Biochemist: The target is a DUF3024 domain-containing protein from Vibrio, possibly just one domain of it: MAFSEFECARYLKMMEQCVEAIRPPQAIRAQIDFVAEIDNQSLMLYELSSSFSRDGSTQRYPVAKITYVKTKKHWVLYGMRASGKWMKHSTHTLLELAIGTLQADPDSNFFG

The starting binder is a nanobody: EVQLVESGGGLVQAGGSLRLSCVASGIPFNKFAVAWYRQPPGNERDWVATIYRMRIYIADSVKGRFTVSRDNAKNTLYLQMNSLEPEDTATYYCWDQGSQIWGQGTLVTVSS

Predicted structure:
């Protein structure tokens, strides 16, 4: 089941606050930035990187996702592995706790 | 009290090298950006180099001549400046994004 329109707006706003807290300073934002999106029952975090391409295209790399598991009524935080597979990091009863964990990056699992 | 203290500036002839240090006290450098800026006499501060998370970004004007590094155990940020030119004459400032604090600066004068 997808989130409601109200849920999407609320959750995206929360993720955007996290993005603002982790964003690089303006001096390097042309080279690296972050964006949050809702995808079905997941809040997605992507790194944006401008490659040296002839058309100046920006590439998007998955960093983390936070998925609501409706049957368990909890949120699961995943990090992207170098293999390209999602790795479960932690489970939280509140979305705020999952986002706080992502932002703190306690073991350098998400941004390093 | 959070402080950033730069050192290593001085007078050097063109073609020479200097290594600047910035020691943070009161709070460690964290996962946010730490950066070097410089202010040439009579001009505004210009960005020089940033370490953001585990990535290094260097201004085009000094790329290939300057390198930046950090030692987390010593809570110190470094700027290695090689092949110095008179245009590199400036007060060099350390900046920590997490605390939003600037150091007091260290003067580098490059004579021809």
């Amino acid at each position: 089941m997808a989130f409601s329109e109200f849920e999407c707006a609320r959750y995206l706003k929360m993720m955007e606050q996290c993005v603002e807290a982790i964003r690089p300073p303006q001096a390097i934002r042309a080279q690296i930035d972050f964006v949050a999106e809702i995808d079905n029952q997941s809040l997605m975090l992507y790194e944006l990187s401008s490659s040296f391409s002839r058309d100046g295209s920006t590439q998007r790399y998955p960093v983390a996702k936070i998925t609501y598991v409706k049957t368990k009524k909890h949120w699961v935080l995943y990090g992207m592995r170098a293999s390209g597979k999602w790795m479960k990091h932690s489970t939280h009863t509140l979305l705020e706790l999952a986002i706080g964990t992502l932002q703190a990056d306690p073991d350098s699992n998400f941004f390093g | 009290e959070v402080q950033l203290v730069e050192s290593g500036g001085g007078l050097v002839q063109a073609g020479g090298s200097l290594r600047l240090s910035c020691v943070a006290s009161g709070i460690p450098f964290n996962k946010f950006a730490v950066a070097w800026y410089r202010q040439p006499p009579g001009n505004e501060r210009d960005w020089v180099a940033t370490i953001y998370r585990m990535r290094i970004y260097i201004a085009d004007s000094v790329k290939g001549r300057f390198t930046v590094s950090r030692d987390n155990a010593k809570n110190t940020l470094y700027l290695q400046m090689n092949s110095l030119e008179p245009e590199d004459t400036a007060t060099y400032y350390c900046w920590d994004q997490g605390s939003q604090i600037w150091g007091q600066g260290t003067l580098v004068t490059v004579s021809s």

How does it sit?

Structural biologist: All structures and binding changes here are computed, not measured. Numbering is sequential, not by an antibody scheme. The binder's CDR2 lies against the target's Ile28, Ile32, Phe34 and Phe111, while its Ala33 and Trp95 meet target Pro25, and framework Trp47 covers target Ala27 and Ile28. Binder Lys31 and Arg55 form salt bridges with target Asp105 and Glu47, respectively.

Biochemist: Every swap is in the binder, and each step is compared with the incumbent, the best design so far. What about lysine 31 to leucine, phenylalanine 32 to tyrosine, tyrosine 52 to serine and tyrosine 57 to arginine?

Structural biologist: Besides its salt bridge, Lys31 hydrogen-bonds to the target backbone at Ala104 and Asp105. Phe32 grazes target Ile22, Tyr52 hydrogen-bonds to that residue's backbone, and Tyr57 lies on target Ile28, Gln31 and Ile32. The set badly underperforms in silico. No reliable pose emerges, and the blame can't be divided.

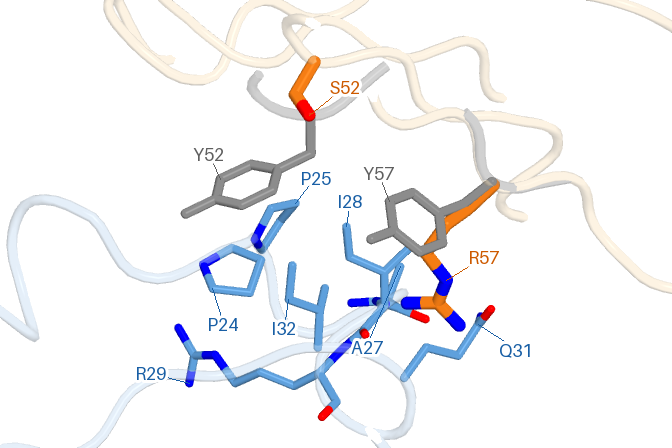
Tyrosine 57 to arginine and tyrosine 52 to serine near target Ile28 and Ile32, with old side chains gray, new ones orange and target residues blue. Each close-up shows one of several predicted models, with close polar atoms joined by dashes; the text counts only contacts that most of the models share.

Biochemist: And lysine 31 to asparagine, threonine 50 to tryptophan, arginine 53 to tyrosine and glutamine 97 to glutamate?

Structural biologist: Lys31 holds target Asp105, Thr50 brushes target Pro25 and Ile28, Arg53 rests on target Phe111, and Gln97 hydrogen-bonds to the target's Arg23 backbone. Together these swaps are computed to be very unfavorable, leaving the pose uncertain. Tryptophan might crowd the interface, but nothing isolates it.

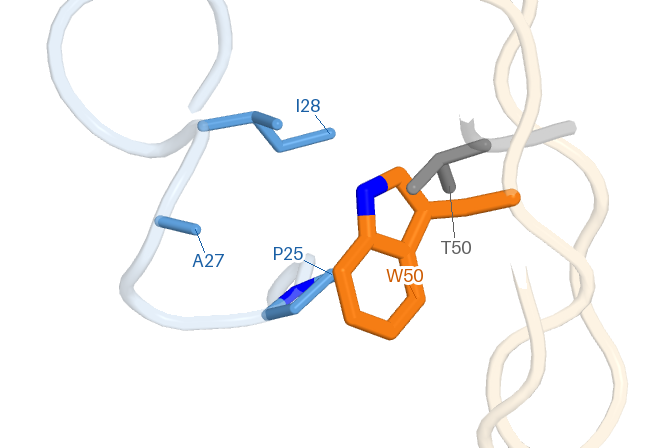
Threonine 50 to tryptophan beside target Pro25, Ala27 and Ile28.

Biochemist: What does arginine 53 to histidine do alone?

Structural biologist: The arginine leans on target Phe111. Predicted binding is essentially unchanged, so the incumbent stays. Histidine keeps that contact, suggesting that a flat group serves here without a full positive charge.

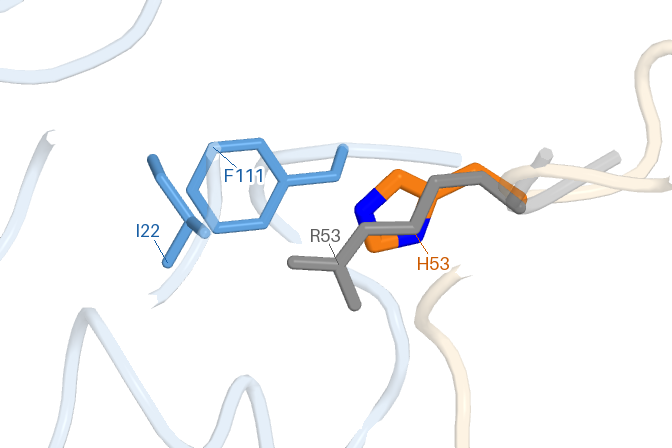
Arginine 53 to histidine near target Ile22 and Phe111.

Biochemist: Take tyrosine 52 to isoleucine, arginine 53 to lysine, methionine 54 to glutamine and glycine 98 to threonine.

Structural biologist: Tyr52 nestles among target Arg23, Pro24, Ile28, Ile32 and Phe34, and Arg53 meets target Phe111. Met54 skims target Gly112, while Gly98 has no lasting contact. The combination is predicted to diminish binding sharply. It has no dependable pose, and Tyr52, with the most contacts to lose, is only a suspect.

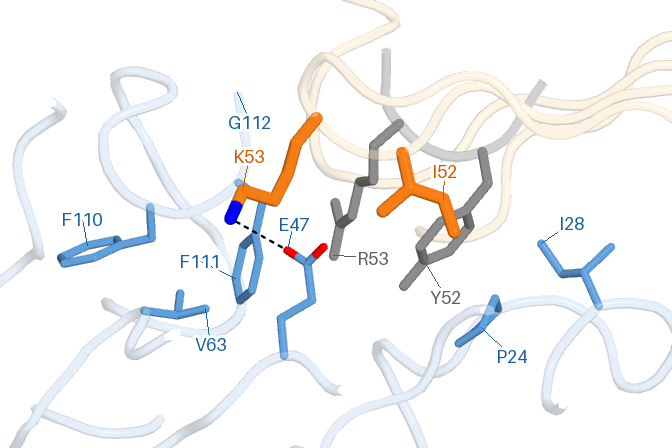
Tyrosine 52 to isoleucine and arginine 53 to lysine, with target Pro24, Ile28 and Phe111.

Biochemist: Suppose we take arginine 53 to glycine?

Structural biologist: That removes the side chain lying on target Phe111. It underperforms in silico, without a settled pose. Glycine probably leaves the target's ring uncovered and may loosen the loop.

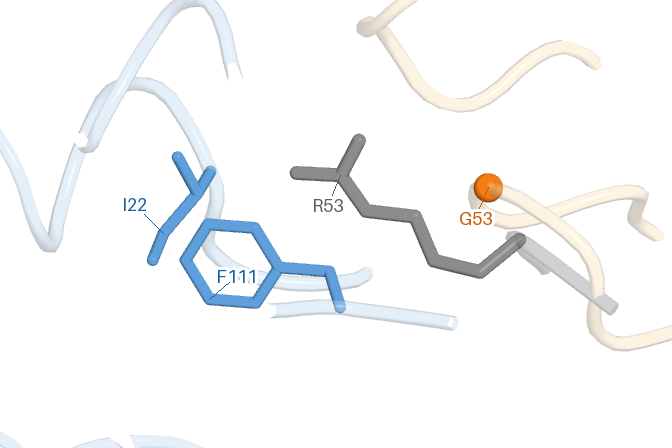
Arginine 53 to glycine beside target Ile22 and Phe111.

Biochemist: How about tyrosine 52 to leucine?

Structural biologist: The tyrosine combines broad nonpolar contact with its hydrogen bond to the target's Ile22 backbone. The swap is computed to be strongly unfavorable. No trustworthy pose remains, but leucine is shorter and lacks a hydroxyl, so it likely sacrifices both fit and polar contact.

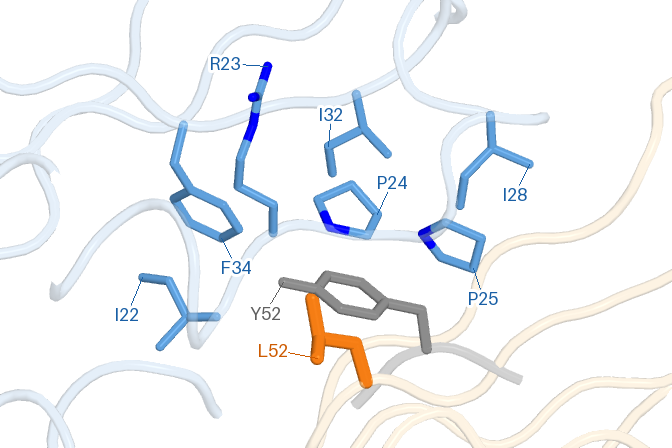
Tyrosine 52 to leucine among target Ile22, Pro24, Ile28, Ile32 and Phe34.

Biochemist: In CDR3, what of tryptophan 95 to glutamine?

Structural biologist: Trp95 sits against target Pro25. Replacing it is predicted to diminish binding. Glutamine finds no persistent partner on the target. Proline rings stack well on aromatic faces, which is probably what goes missing.

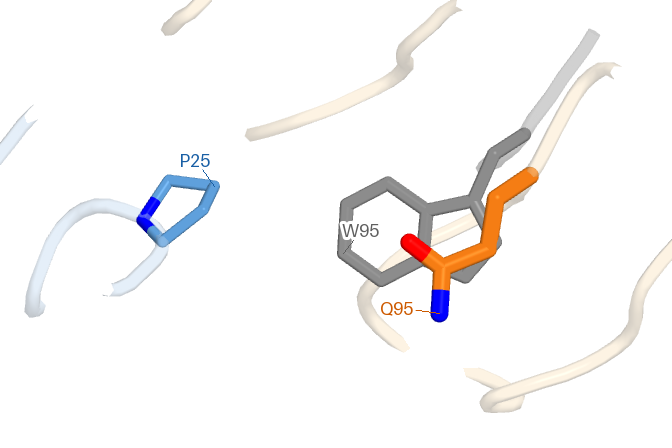
Tryptophan 95 to glutamine next to target Pro25.

Biochemist: And tyrosine 52 to histidine?

Structural biologist: Tyr52 spans the patch from target Ile22 to Phe34. Histidine underperforms in silico by a wide margin, and the pose is unresolved. A ring alone seems insufficient, perhaps because this one is too small and polar for these surroundings.

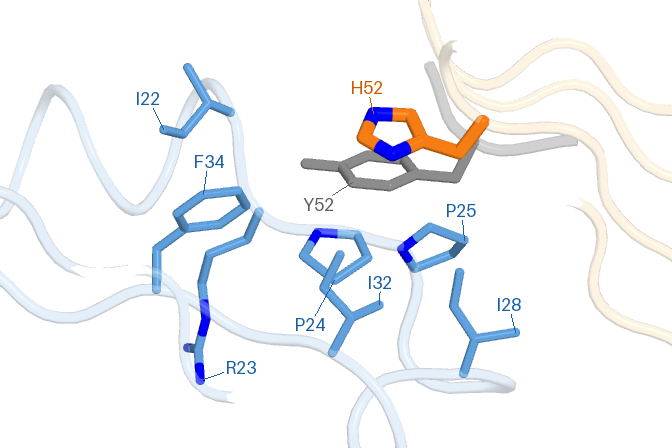
Tyrosine 52 to histidine amid target Ile22, Pro24, Ile28 and Phe34.

Biochemist: What happens with tyrosine 57 to isoleucine?

Structural biologist: Tyr57 covers target Ile28, Gln31 and Ile32. The result is about level in silico, and the incumbent stands. Isoleucine keeps the first two contacts and loses Ile32, so neither the hydroxyl nor the ring appears essential.

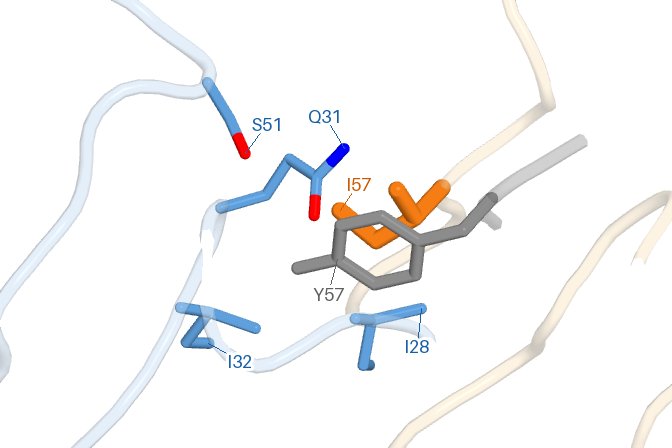
Tyrosine 57 to isoleucine by target Ile28, Gln31 and Ile32.

Biochemist: Consider lysine 31 to arginine, phenylalanine 32 to proline, tyrosine 52 to leucine and arginine 53 to lysine.

Structural biologist: On the target, the old residues respectively engage Asp105, graze Ile22, fill the patch around Ile28 and touch Phe111. This set is predicted to diminish binding greatly, with no credible pose. Leu52 alone does similar damage, so we learn little about its companions.

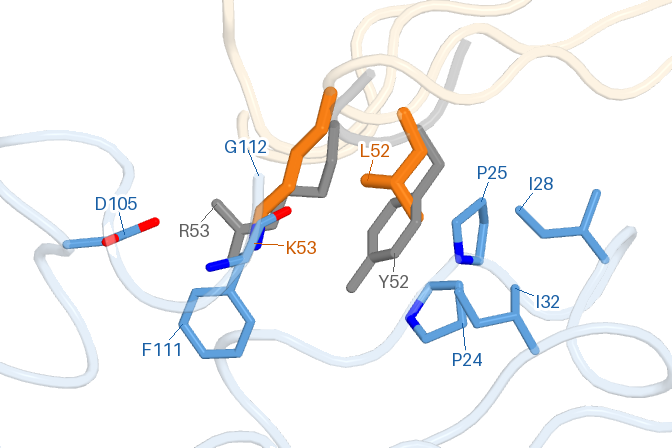
Tyrosine 52 to leucine and arginine 53 to lysine, with target Ile28, Ile32 and Phe111.

Biochemist: And lysine 31 to arginine, phenylalanine 32 to leucine, tyrosine 52 to leucine and arginine 53 to glycine?

Structural biologist: The same four target contacts are at stake. The variant heavily underperforms in silico and can't be placed with confidence. That fits, since Leu52 and Gly53 are each computed to be unfavorable separately.

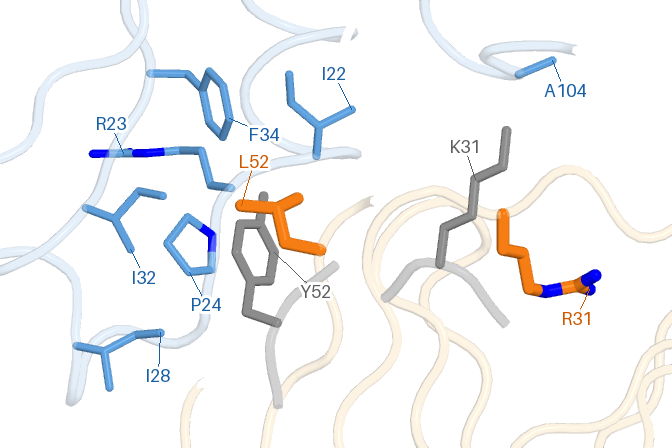
Tyrosine 52 to leucine and lysine 31 to arginine, with target Ile22, Phe34 and Ala104.

Biochemist: What about arginine 53 to tyrosine by itself?

Structural biologist: Arg53's partner is target Phe111. This swap outperforms in silico and gives a new incumbent. Tyrosine meets the same residue, plausibly with a broader aromatic face than arginine or histidine offers. Its earlier appearance among four swaps gave no sign of this benefit.

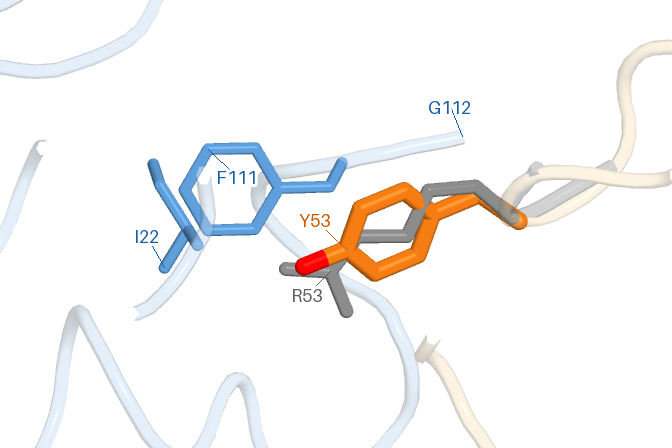
Arginine 53 to tyrosine near target Ile22, Phe111 and Gly112.

Biochemist: With Tyr53 in place, how does tyrosine 52 to leucine fare?

Structural biologist: Tyr52 still has its hydrogen bond to target Ile22 and its surrounding contacts. Leucine is again computed to be very unfavorable, with no convincing pose. The neighboring tyrosine apparently can't stand in.

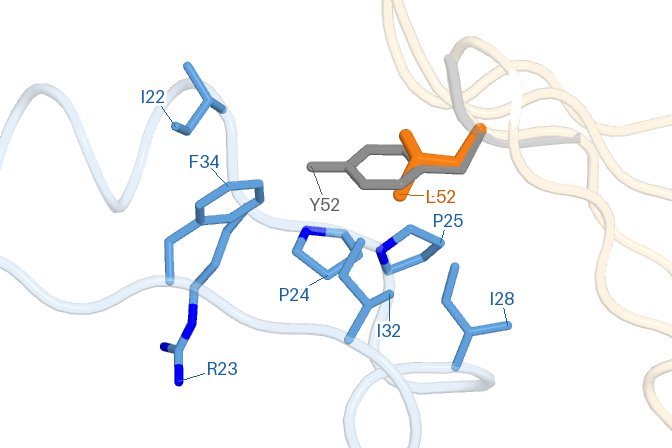
Tyrosine 52 to leucine, with target Ile22, Arg23, Pro24 and Phe34.

Biochemist: Now phenylalanine 32 to leucine, tyrosine 52 to glutamine, arginine 55 to glutamate and glutamine 97 to lysine?

Structural biologist: Phe32 now just brushes target Ala21, and Tyr52 and Gln97 bond to the target backbone. Arg55 touches target Ile32 and pairs with Glu47. Predicted binding is greatly diminished, and the pose is unclear. Losing Tyr52 might suffice, though Glu55 could also repel target Glu47.

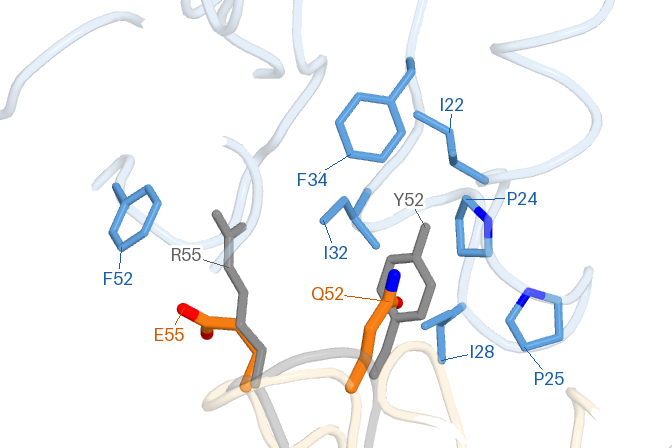
Tyrosine 52 to glutamine and arginine 55 to glutamate near target Ile22, Ile32 and Phe34.

Biochemist: And phenylalanine 32 to proline alone?

Structural biologist: The phenylalanine makes only that glancing contact with target Ala21. Proline is predicted to boost binding greatly and joins Tyr53 in the incumbent. It settles against target Ile22. Its ring also restricts the backbone, which may hold CDR1 in a suitable shape.

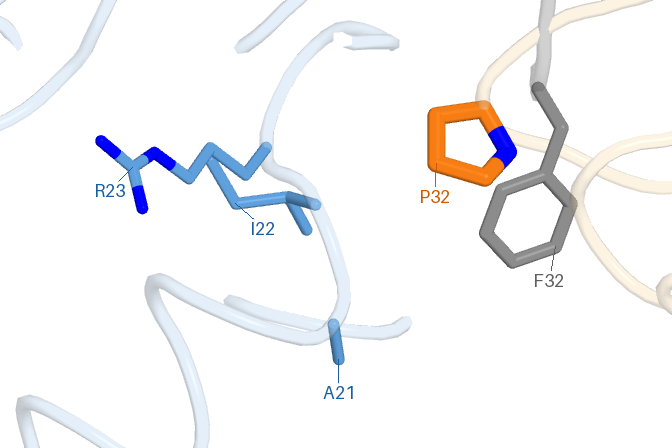
Phenylalanine 32 to proline beside target Ala21, Ile22 and Arg23.

Biochemist: What of tyrosine 52 to leucine, tyrosine 53 to glycine, methionine 54 to threonine and tyrosine 57 to phenylalanine?

Structural biologist: Tyr52 now rests against target Ile22 as well as bonding to it. The other three meet target Phe111, Gly112 and the Ile28 patch, respectively. This variant falls far behind, underperforming in silico. The pose shifts: Leu52 retains only target Ile32 and Phe34, Gly53 scarcely reaches Phe111, and Lys31 loses its bond to target Ala104. New contacts elsewhere, including Pro32 on target Phe111, don't seem to compensate.

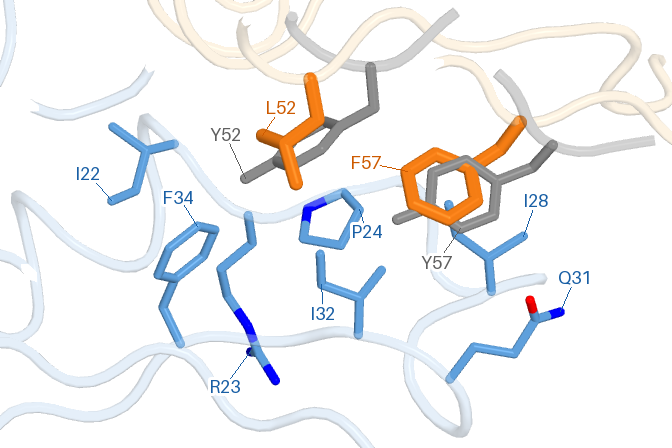
Tyrosine 52 to leucine and tyrosine 57 to phenylalanine, with target Ile28, Ile32 and Phe34.

Biochemist: How about tyrosine 52 to arginine?

Structural biologist: Tyr52 lies among target Ile22, Pro24, Ile28, Ile32 and Phe34. Arginine is computed to be highly unfavorable and yields no firm pose. It has length and can hydrogen-bond, but its charge probably suits this greasy site poorly.

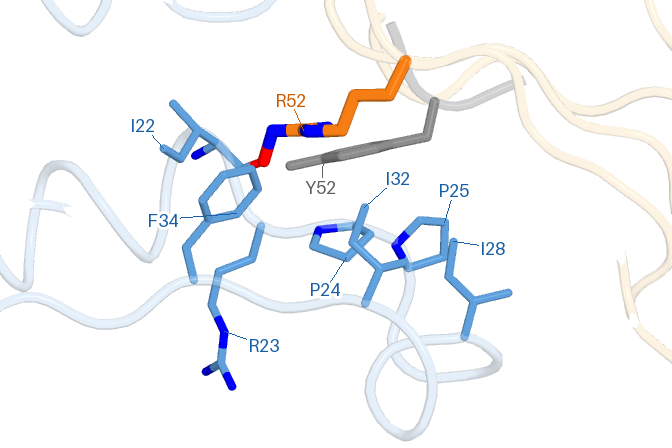
Tyrosine 52 to arginine among target Ile22, Pro24, Ile28, Ile32 and Phe34.

Biochemist: Take lysine 31 to arginine, methionine 54 to threonine, tyrosine 57 to phenylalanine and glutamine 100 to lysine.

Structural biologist: Lys31 bonds to the target backbone at Ala104 and Asp105, Met54 touches target Gly112, Tyr57 covers target Ile28, Gln31 and Ile32, and Gln100 has no stable contact. The set outperforms in silico, and all four swaps enter the incumbent. Arg31 keeps both bonds and adds one to target Ser108. Thr54 and Phe57 preserve their predecessors' contacts, Lys100 stays free, and Gln97 gains contact with target Pro25. Arginine's extra bond may help, but no swap can be credited individually.

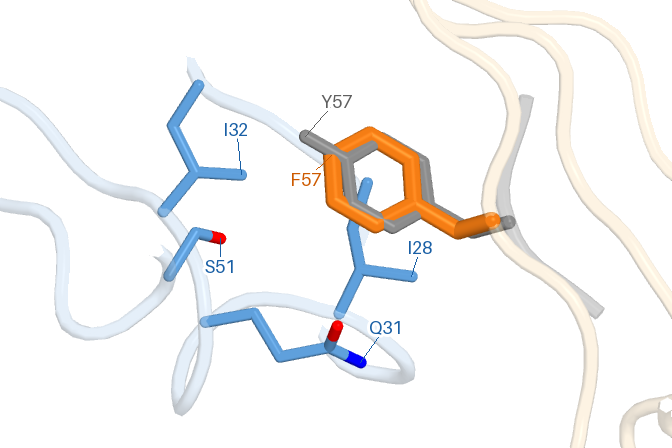
Tyrosine 57 to phenylalanine by target Ile28, Gln31 and Ile32.

Biochemist: And phenylalanine 57 to leucine?

Structural biologist: Phe57 lies across target Ile28, Gln31 and Ile32. The swap is predicted to diminish binding, so phenylalanine stays. Leucine reaches all three, though Thr50 loses target Ile28 and Arg31 gains contact with target Asp105. Since isoleucine matched tyrosine earlier, these contacts don't clearly explain the decline.

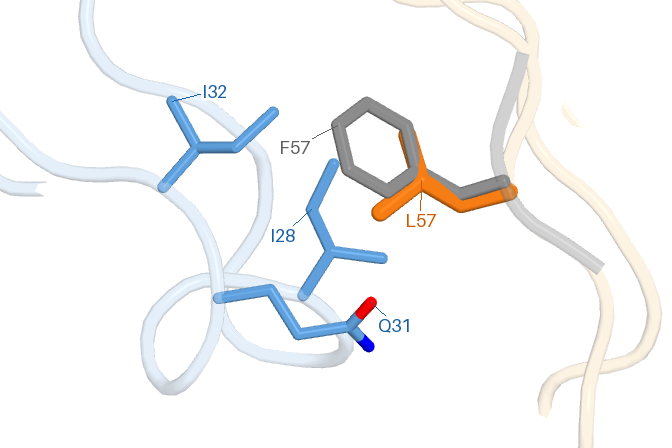
Phenylalanine 57 to leucine against target Ile28, Gln31 and Ile32.

Biochemist: Which design comes out best overall?

Structural biologist: The one carrying Arg31, Pro32, Tyr53, Thr54, Phe57 and Lys100: EVQLVESGGGLVQAGGSLRLSCVASGIPFNRPAVAWYRQPPGNERDWVATIYYTRIFIADSVKGRFTVSRDNAKNTLYLQMNSLEPEDTATYYCWDQGSKIWGQGTLVTVSS

It far outperforms the start in silico, and its interface is predicted with confidence.

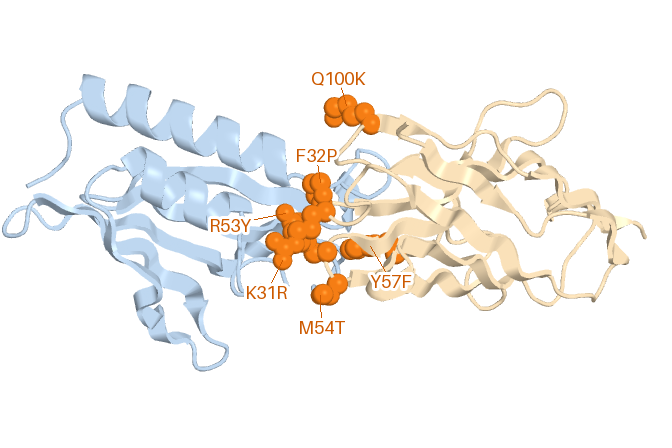
The whole final complex, target pale blue and binder pale orange, with side chains that differ from the start as orange spheres.

Biochemist: So what does this target want from a binder?

Structural biologist: The predictions favor Tyr52 above all, filling the target's nonpolar patch and bonding to its Ile22 backbone. They also favor compact, rigid Pro32 against target Ile22, aromatic Tyr53 on target Phe111 and Trp95 on target Pro25. Position 57 suits a hydrophobic side chain over target Ile28, with phenylalanine ahead of leucine. The best model also has Arg31 bonding around target Asp105 and Ser108, Arg55 paired with target Glu47, and Gln97 on the target's Arg23 backbone, though no single swap tests those. The predictions argue against smaller or charged replacements at 52, glycine at 53 and glutamine at 95.